Editing a minibinder against a Prochlorococcus annexin

Target annexin sequence, possibly one domain of the protein: MKEMHNENNIMTSSAKKYNHYQNSSNKYSEFDKRKLRGKMNNLFNGSAEDKLKALNLAEELADKSTLPILRRGLKDMDPEIVELSASLIGKFK

Starting binder sequence: MSLVEAIRRSQEEIRRELAEQGISPSVEFFRRLNELIEDLDPEDAKILADTIKRFIRRARAAA

Structure prediction before any mutation:
Amino acid sequence: MKEMHNENNIMTSSAKKYNHYQNSSNKYSEFDKRKLRGKMNNLFNGSAEDKLKALNLAEELADKSTLPILRRGLKDMDPEIVELSASLIGKFK
Amino acid sequence: MSLVEAIRRSQEEIRRELAEQGISPSVEFFRRLNELIEDLDPEDAKILADTIKRFIRRARAAA
């Protein structure tokens, strides 16, 4: 079994150093992130259940670009949405 | 009067009023919101505090 061996030795000089580590740790491309943020904005126009879905996506994305959506959540009429939004914003400090 | 003190007074008032309606909301919910304010920068903390005040006013009006 050589799976963990091949990628490390290839990276010693081949690609030049660092470019692969970004792809190995990043679950979402910039294109995917934009699509997800658009989906989150649409969900925030919907029901409380839709807003919870948007907050789950924001938590999974774990990116500061979701802060504007989370700030919308701070102003929501549903106390659970407000609490979750505040909690997620606090994680970015 | 501090923002934290104002929130606590409002929480106690709502808890009492909802208990009269047979509803017993968790005081811990408002305590958690108050603690979250400390983790936010000043502008976000103000937004949350204003939202909590609106929740309290609506709960009183609906009860």
């Amino acid at each position: 079994m050589k799976e963990m061996h091949n990628e490390n030795n290839i990276m010693t000089s081949s690609a030049k150093k660092y470019n692969h580590y970004q792809n190995s740790s990043n679950k979402y491309s910039e294109f995917d992130k934009r699509k997800l943020r658009g989906k989150m904005n649409n969900l925030f126009n919907g029901s409380a259940e839709d807003k919870l879905k948007a907050l789950n996506l924001a938590e999974e994305l774990a990116d500061k670009s979701t802060l504007p959506i989370l700030r919308r959540g701070l102003k929501d009429m549903d106390p659970e949405i407000v609490e979750l939004s505040a909690s997620l914003i606090g994680k970015f400090k | 009067m501090s923002l934290v003190e104002a929130i606590r007074r409002s929480q106690e008032e709502i808890r009492r009023e909802l208990a009269e309606q047979g509803i017993s909301p968790s005081v811990e919910f408002f305590r958690r919101l108050n603690e979250l304010i400390e983790d936010l920068d000043p502008e976000d903390a103000k937004i949350l505090a204003d939202t909590i005040k609106r929740f309290i006013r609506r709960a009183r009006a609906a009860a």

All structures and binding outcomes here are computed predictions, not measurements.

Problem 1. Binder L33, in helix 2, rests against target E83. What does L33I do?

Solution. Predicted binding is about the same, so the starting sequence remains the working design. I33 still meets target E83, suggesting that either hydrophobic shape can supply this contact.

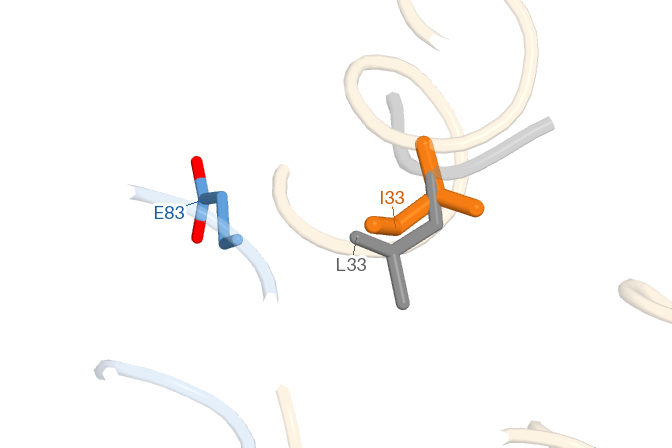
L33I beside target E83, with the old side chain gray, the new one orange and the target blue. In every panel, a dashed line is a polar contact in that particular model; the text follows the consensus of the predictions, so the two can differ.

Problem 2. In helix 3, binder T51 hydrogen-bonds to the backbone of target L74 and touches target V82. How does T51S fare?

Solution. The modelled interaction hardly changes, and the edit is not kept. Serine retains the hydroxyl and both contacts, so threonine's methyl group appears dispensable.

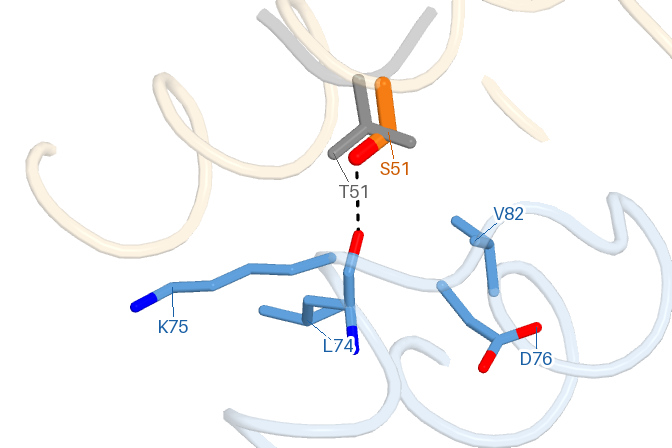
T51S with target L74, K75, D76 and V82.

Problem 3. Binder L36, in helix 2, lies against target A86 and S87. What follows from L36E?

Solution. The edit is expected to hurt and is dropped. E36 keeps both contacts and adds a hydrogen bond to the backbone of target S87. The cost of partly burying a charge may outweigh that bond.

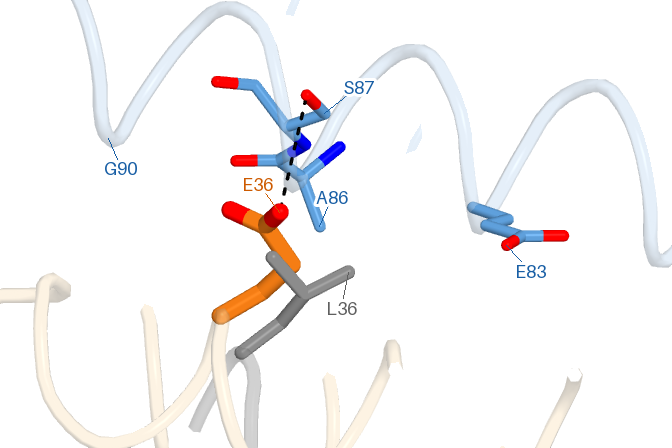
L36E with target E83, A86, S87 and G90.

Problem 4. Binder I47, in helix 3, touches target L74 and K75. What is the effect of I47T?

Solution. A large predicted gain makes this the working design. T47 touches the same residues, but elsewhere binder L33 reaches target V82, binder D41 forms a salt bridge with target R71, and binder R54 hydrogen-bonds to the backbone of target D76. Binder R32 loses its salt bridge with target E83. The smaller side chain may let the helices settle differently.

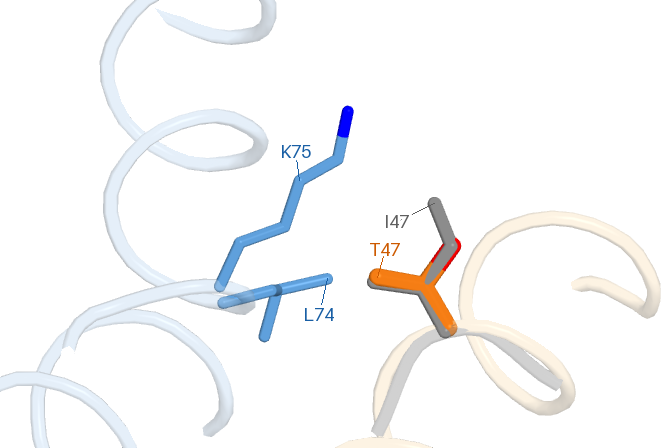
I47T with target L74 and K75.

Problem 5. In helix 3, binder F55 covers target M77, P79 and V82, and binder R58 touches M77. Near the binder's N terminus, M1 and A6 make no lasting target contact. What does M1P+A6R+F55H+R58A do?

Solution. The modelled interaction gets much weaker, and the working design stands. H55 hydrogen-bonds to the backbone of target D76 but leaves target V82, while A58 loses touch with the target. Reduced hydrophobic packing may contribute, though this design cannot separate the edits.

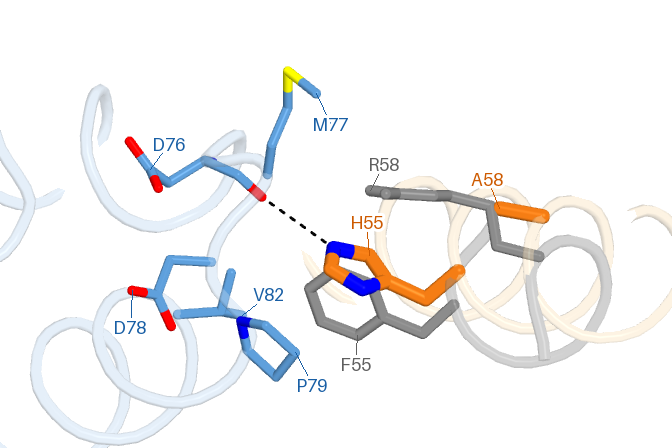
F55H+R58A with target D76, M77, D78, P79 and V82.

Problem 6. In helix 2, binder F29 touches target P79 and E83, and binder L33 meets target V82 and E83. Binder F55 and R58 share target M77. How does F29L+L33F+F55L+R58Q compare?

Solution. It brings a large predicted loss and is discarded. F33 and L55 keep their predecessors' partners, but L29 loses target E83 and Q58 only grazes target M77. The reshaped surface probably fits less well, with no single cause identifiable.

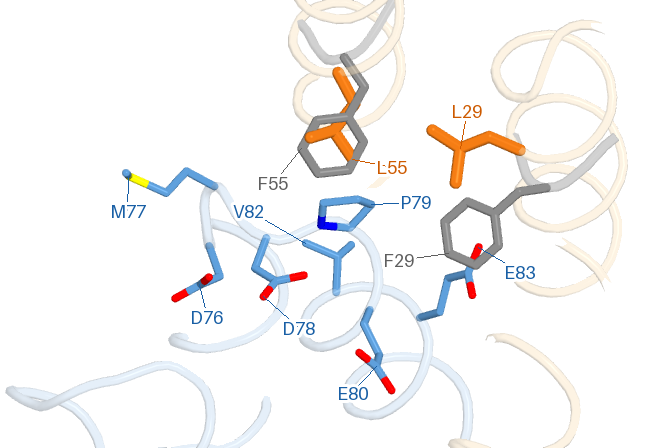
F29L+F55L with target residues including M77, P79, V82 and E83.

Problem 7. Binder F29 touches target P79 and E83. In helix 3, binder T47 meets target L74 and K75, binder L48 brushes target V82 and A86, and binder R54 hydrogen-bonds to the target backbone at K75 and D76. What happens with F29K+T47G+L48Q+R54Y?

Solution. These edits are predicted to weaken binding greatly and are not kept. No reliable bound arrangement emerges, so the new contacts are unknown. Glycine may destabilize helix 3, and lysine and glutamine may disrupt hydrophobic packing.

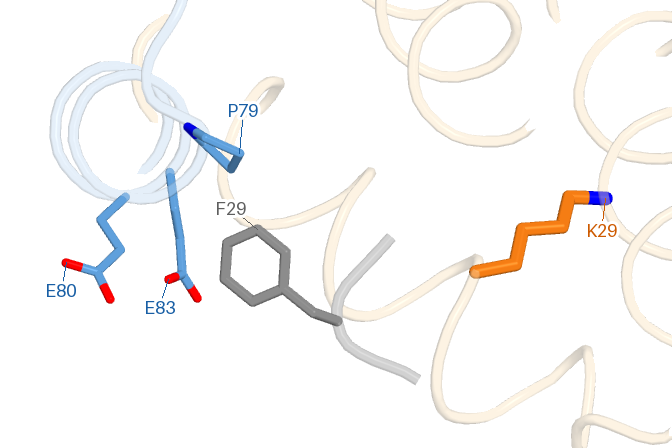
F29K laid onto the earlier design's pose, with target P79, E80 and E83.

Problem 8. Binder D41, in a loop, forms salt bridges with target R71 and K93, and binder D44, in helix 3, also pairs with R71. Binder L33 touches target V82 and E83, and binder R58 touches target M77. What does L33E+D41W+D44E+R58Y do?

Solution. The combination is expected to hurt badly and is dropped. Its placement is too uncertain to assign contacts. Removing the loop's negative charge and putting a charge at a packing position are both plausible causes.

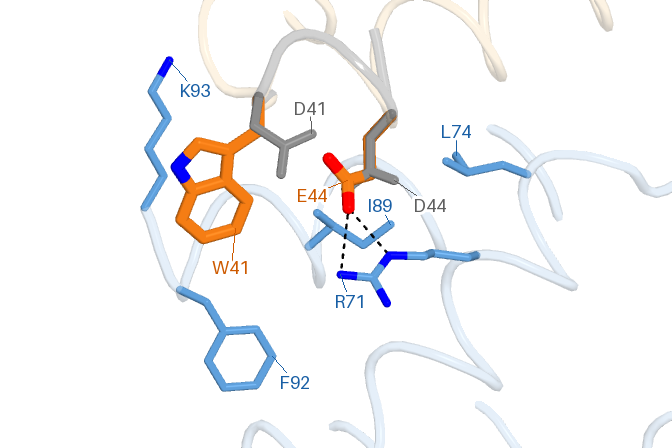
D41W+D44E with target R71, L74, I89, F92 and K93.

Problem 9. Binder D39, in helix 2, grazes target G90 and K93, and the binder's loop residue L40 rests on target I89. Binder D44 pairs with target R71, and binder R54 bonds to the target backbone. How does D39N+L40I+D44F+R54A fare?

Solution. The predicted loss is large, so the working design stays. There is no dependable pose to inspect. Phenylalanine cannot form D44's salt bridge, nor alanine R54's side-chain hydrogen bonds, which may account for some of the loss.

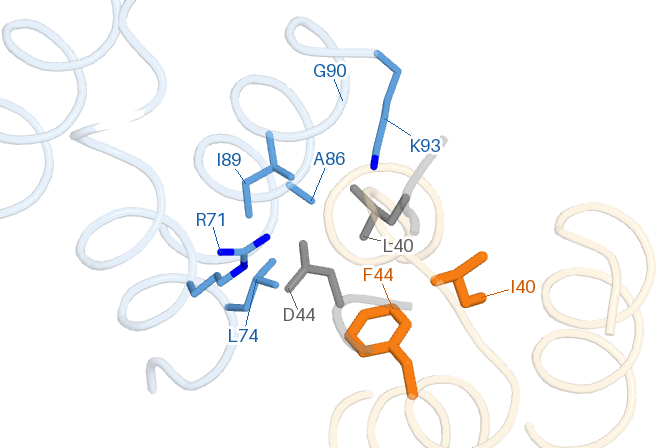
L40I+D44F laid onto the earlier design's pose, with target residues including R71, L74 and I89.

Problem 10. Binder L33 and F55 share target V82, and F55 also covers target M77 and P79. Binder T47 meets target L74 and K75, while binder D39 brushes target G90 and K93. What follows from L33I+D39S+T47L+F55K?

Solution. The set is predicted to be very harmful and is discarded. The binder cannot be placed with confidence. Restoring bulk at binder position 47 or putting a charge on a hydrophobic patch could contribute.

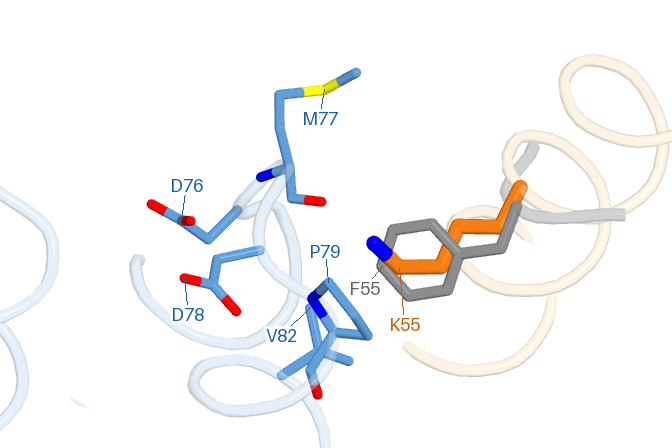
F55K with target D76, M77, D78, P79 and V82.

Problem 11. Binder F55 sits against target M77, P79 and V82. What does F55H do alone?

Solution. The modelled interaction gets much weaker, so F55 stays. H55 keeps target M77 and P79 and bonds to the backbone of target D76, but loses V82. Binder R54 gives up its own bond to D76, and binder F29 leaves target E83. Here the smaller, more polar ring seems to sacrifice packing while merely exchanging hydrogen bonds.

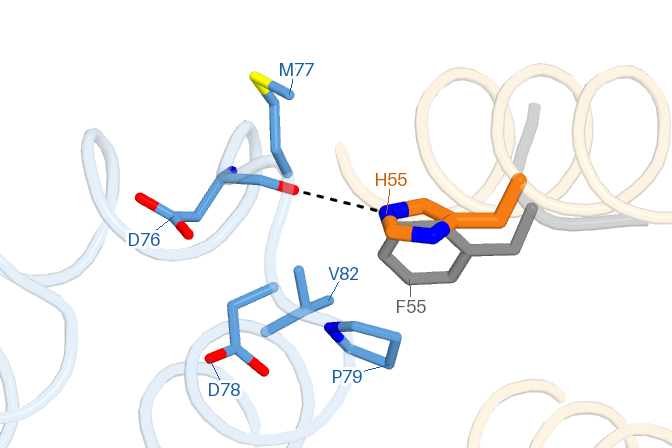
F55H with target D76, M77, D78, P79 and V82.

Problem 12. With T47 in place, binder L33 touches target V82 as well as E83. What does L33I do now?

Solution. This time it gives a large predicted loss and is dropped. I33 keeps target E83 but misses V82, and binder R54 loses its bond to target D76. In the starting design, leucine had no steady V82 contact to lose, which may explain why the same edit was predicted to be harmless there.

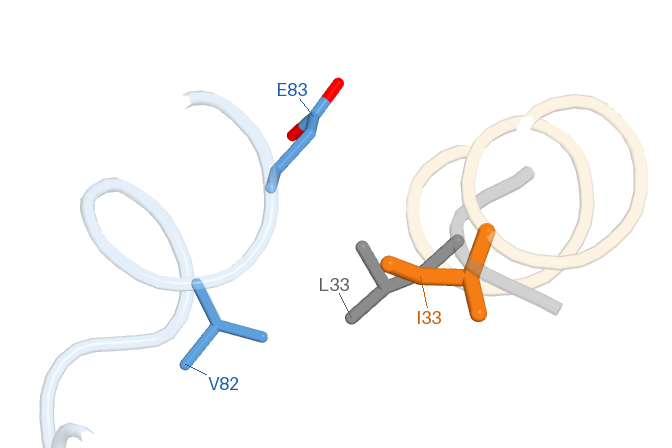
L33I with target V82 and E83.

Problem 13. Binder D39, at the end of helix 2, only skims target G90 and K93. How does D39I fare?

Solution. It is expected to hurt greatly and is not kept. I39 lies against target K93, but binder L33 loses target V82. That shift, or the removal of a negative charge near lysine, may outweigh the added packing.

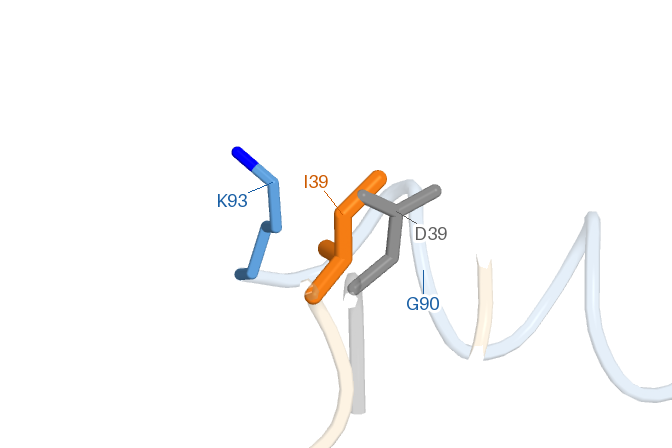
D39I with target G90 and K93.

Problem 14. Binder E17, in helix 1, has no lasting target contact. Binder F29 touches target P79 and E83, binder F55 covers target M77, P79 and V82, and binder R58 meets M77. What does E17Q+F29L+F55H+R58A do?

Solution. The combination is predicted to strengthen binding and becomes the working design. L29 touches target P79, E80 and E83. H55 lies against target M77, D78 and P79 and bonds to the backbone of D76. Binder S2 and the backbone of binder L3 hydrogen-bond to target E59. Meanwhile, A58 makes no steady contact, and binder D41 and R54 lose their links to target R71 and D76, respectively.

F55H alone is predicted to be very harmful, so context matters. A smaller residue at binder position 29 may permit a fit that suits histidine, but no design isolates that effect.

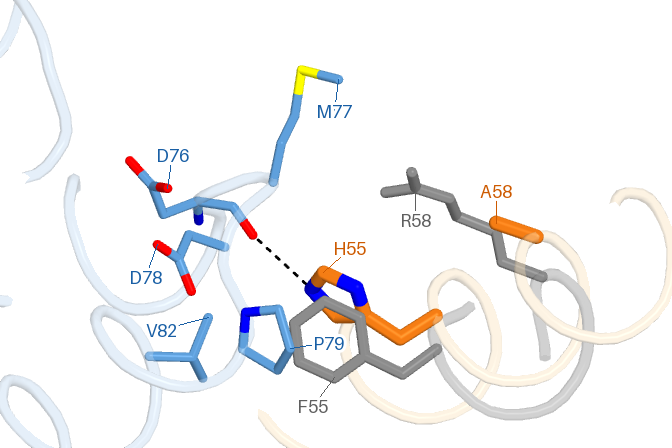
F55H+R58A with target D76, M77, D78, P79 and V82.

Problem 15. Binder I7, in helix 1, rests against target E83 and L84. What is the effect of I7R?

Solution. The modelled interaction gets far weaker, and I7 stays. R7 keeps both contacts, adding a salt bridge with target E83 and a hydrogen bond to target S87. However, binder R8, L29 and H55 lose their packing against target L84, E80 and D78, respectively. Accommodating the long arginine probably disturbs the wider fit.

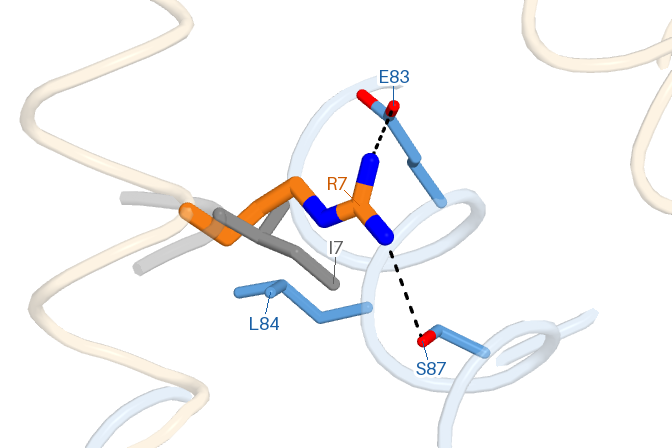
I7R with target E83, L84 and S87.

Problem 16. Binder L18, in helix 1, makes no consistent contact with the target. What does L18V do?

Solution. The edit is predicted to be harmful and is dropped. V18 also stays clear of the target, while binder V4 loses target L84. Local contacts do not explain the result, though valine's lower helix preference might unsettle helix 1.

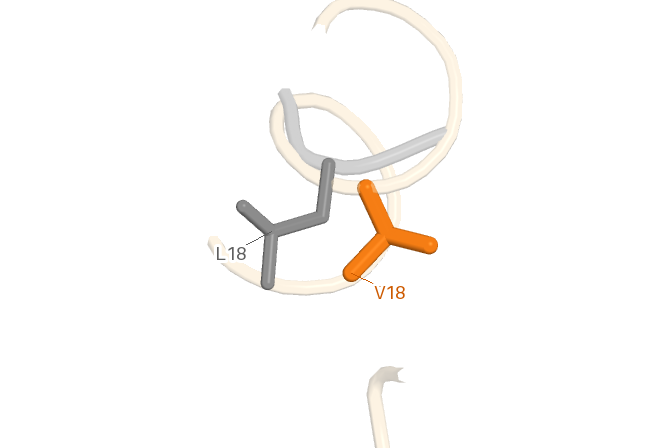
L18V, with no target residue close enough to draw.

Problem 17. Binder T51 now touches target L74 and V82 and still bonds to the L74 backbone. How does T51S fare here?

Solution. Predicted binding is essentially unchanged, and the working design keeps T51. Serine loses the packing but retains the hydrogen bond, again suggesting that the hydroxyl matters more than the methyl.

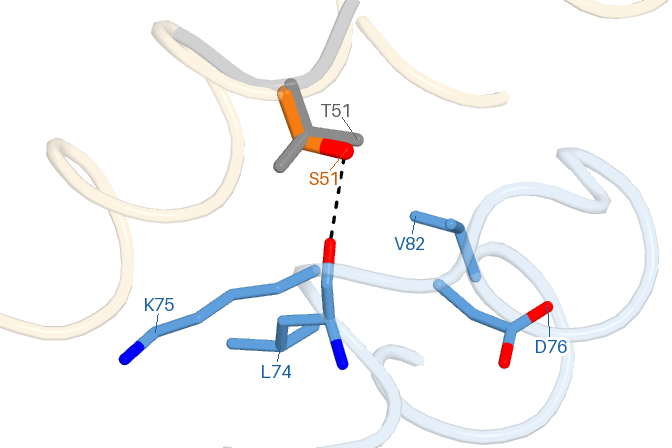
T51S with target L74, K75, D76 and V82.

Problem 18. Binder Q21, in helix 1, has no regular partner on the target. What follows from Q21M?

Solution. The edit is predicted to be harmless but no real help, and is not kept. M21 makes no steady target contact either, which probably explains the lack of effect.

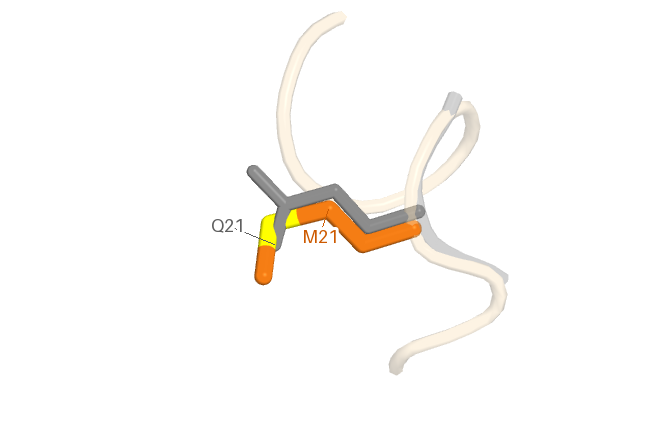
Q21M, with no target residue close enough to draw.

Problem 19. Binder L33 still lies against target V82 and E83. What does L33F do alone?

Solution. It is predicted to weaken binding greatly, so L33 stays. F33 has no lasting target contact, and binder L3, L29 and L36 lose target S87, E80 and E83, respectively. The ring is probably too bulky for the space leucine fills.

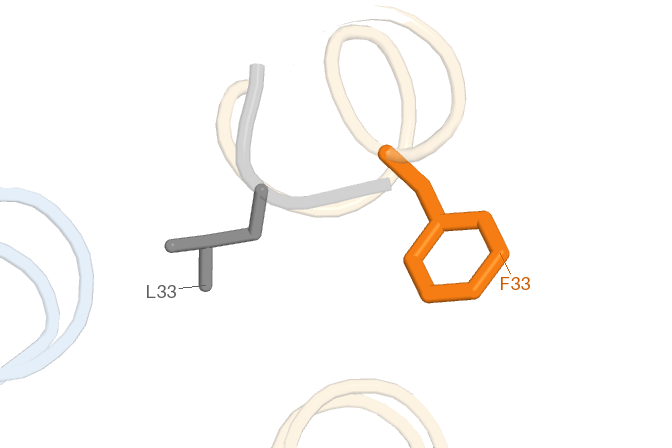
L33F, with the old binder laid onto the new pose and no target residue close enough to draw.

The best design overall comes from Problem 14 and carries E17Q+F29L+I47T+F55H+R58A. It shows a large predicted gain over the start, and its interface is modelled with confidence.

Final binder sequence: MSLVEAIRRSQEEIRRQLAEQGISPSVELFRRLNELIEDLDPEDAKTLADTIKRHIRAARAAA

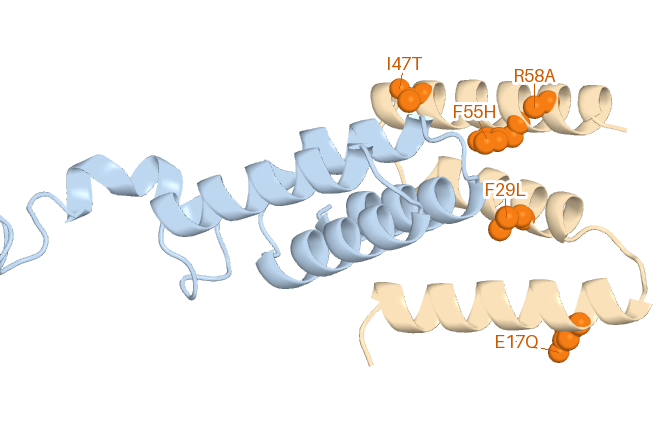
The whole final complex, with the target pale blue, the binder pale orange and side chains that differ from the start as orange spheres.

The predictions favor closely fitting aliphatic side chains against the target from P79 to A86, supplied by binder I7, L29, L33 and L36. On binder helix 3, they favor threonine over isoleucine at 47, beside target L74 and K75, and accept either threonine or serine at 51 to bond to the target backbone. At binder position 55, histidine is favored over phenylalanine only in company with E17Q+F29L+R58A.

The modelled interface also pairs binder D44 with target R71, binder L40 with target I89, and the binder's N terminus with target E59, while binder R8, R15 and R32 form salt bridges with target E80 or E83. None of these binder residues is tested alone.

The predictions disfavor arginine at binder position 7, valine at 18, glutamate at 36, isoleucine at 39, and isoleucine or phenylalanine at 33 once leucine there reaches target V82. They also caution against gaining a polar bond at the expense of the surrounding packing, and against assuming that an edit behaves alike in every working design.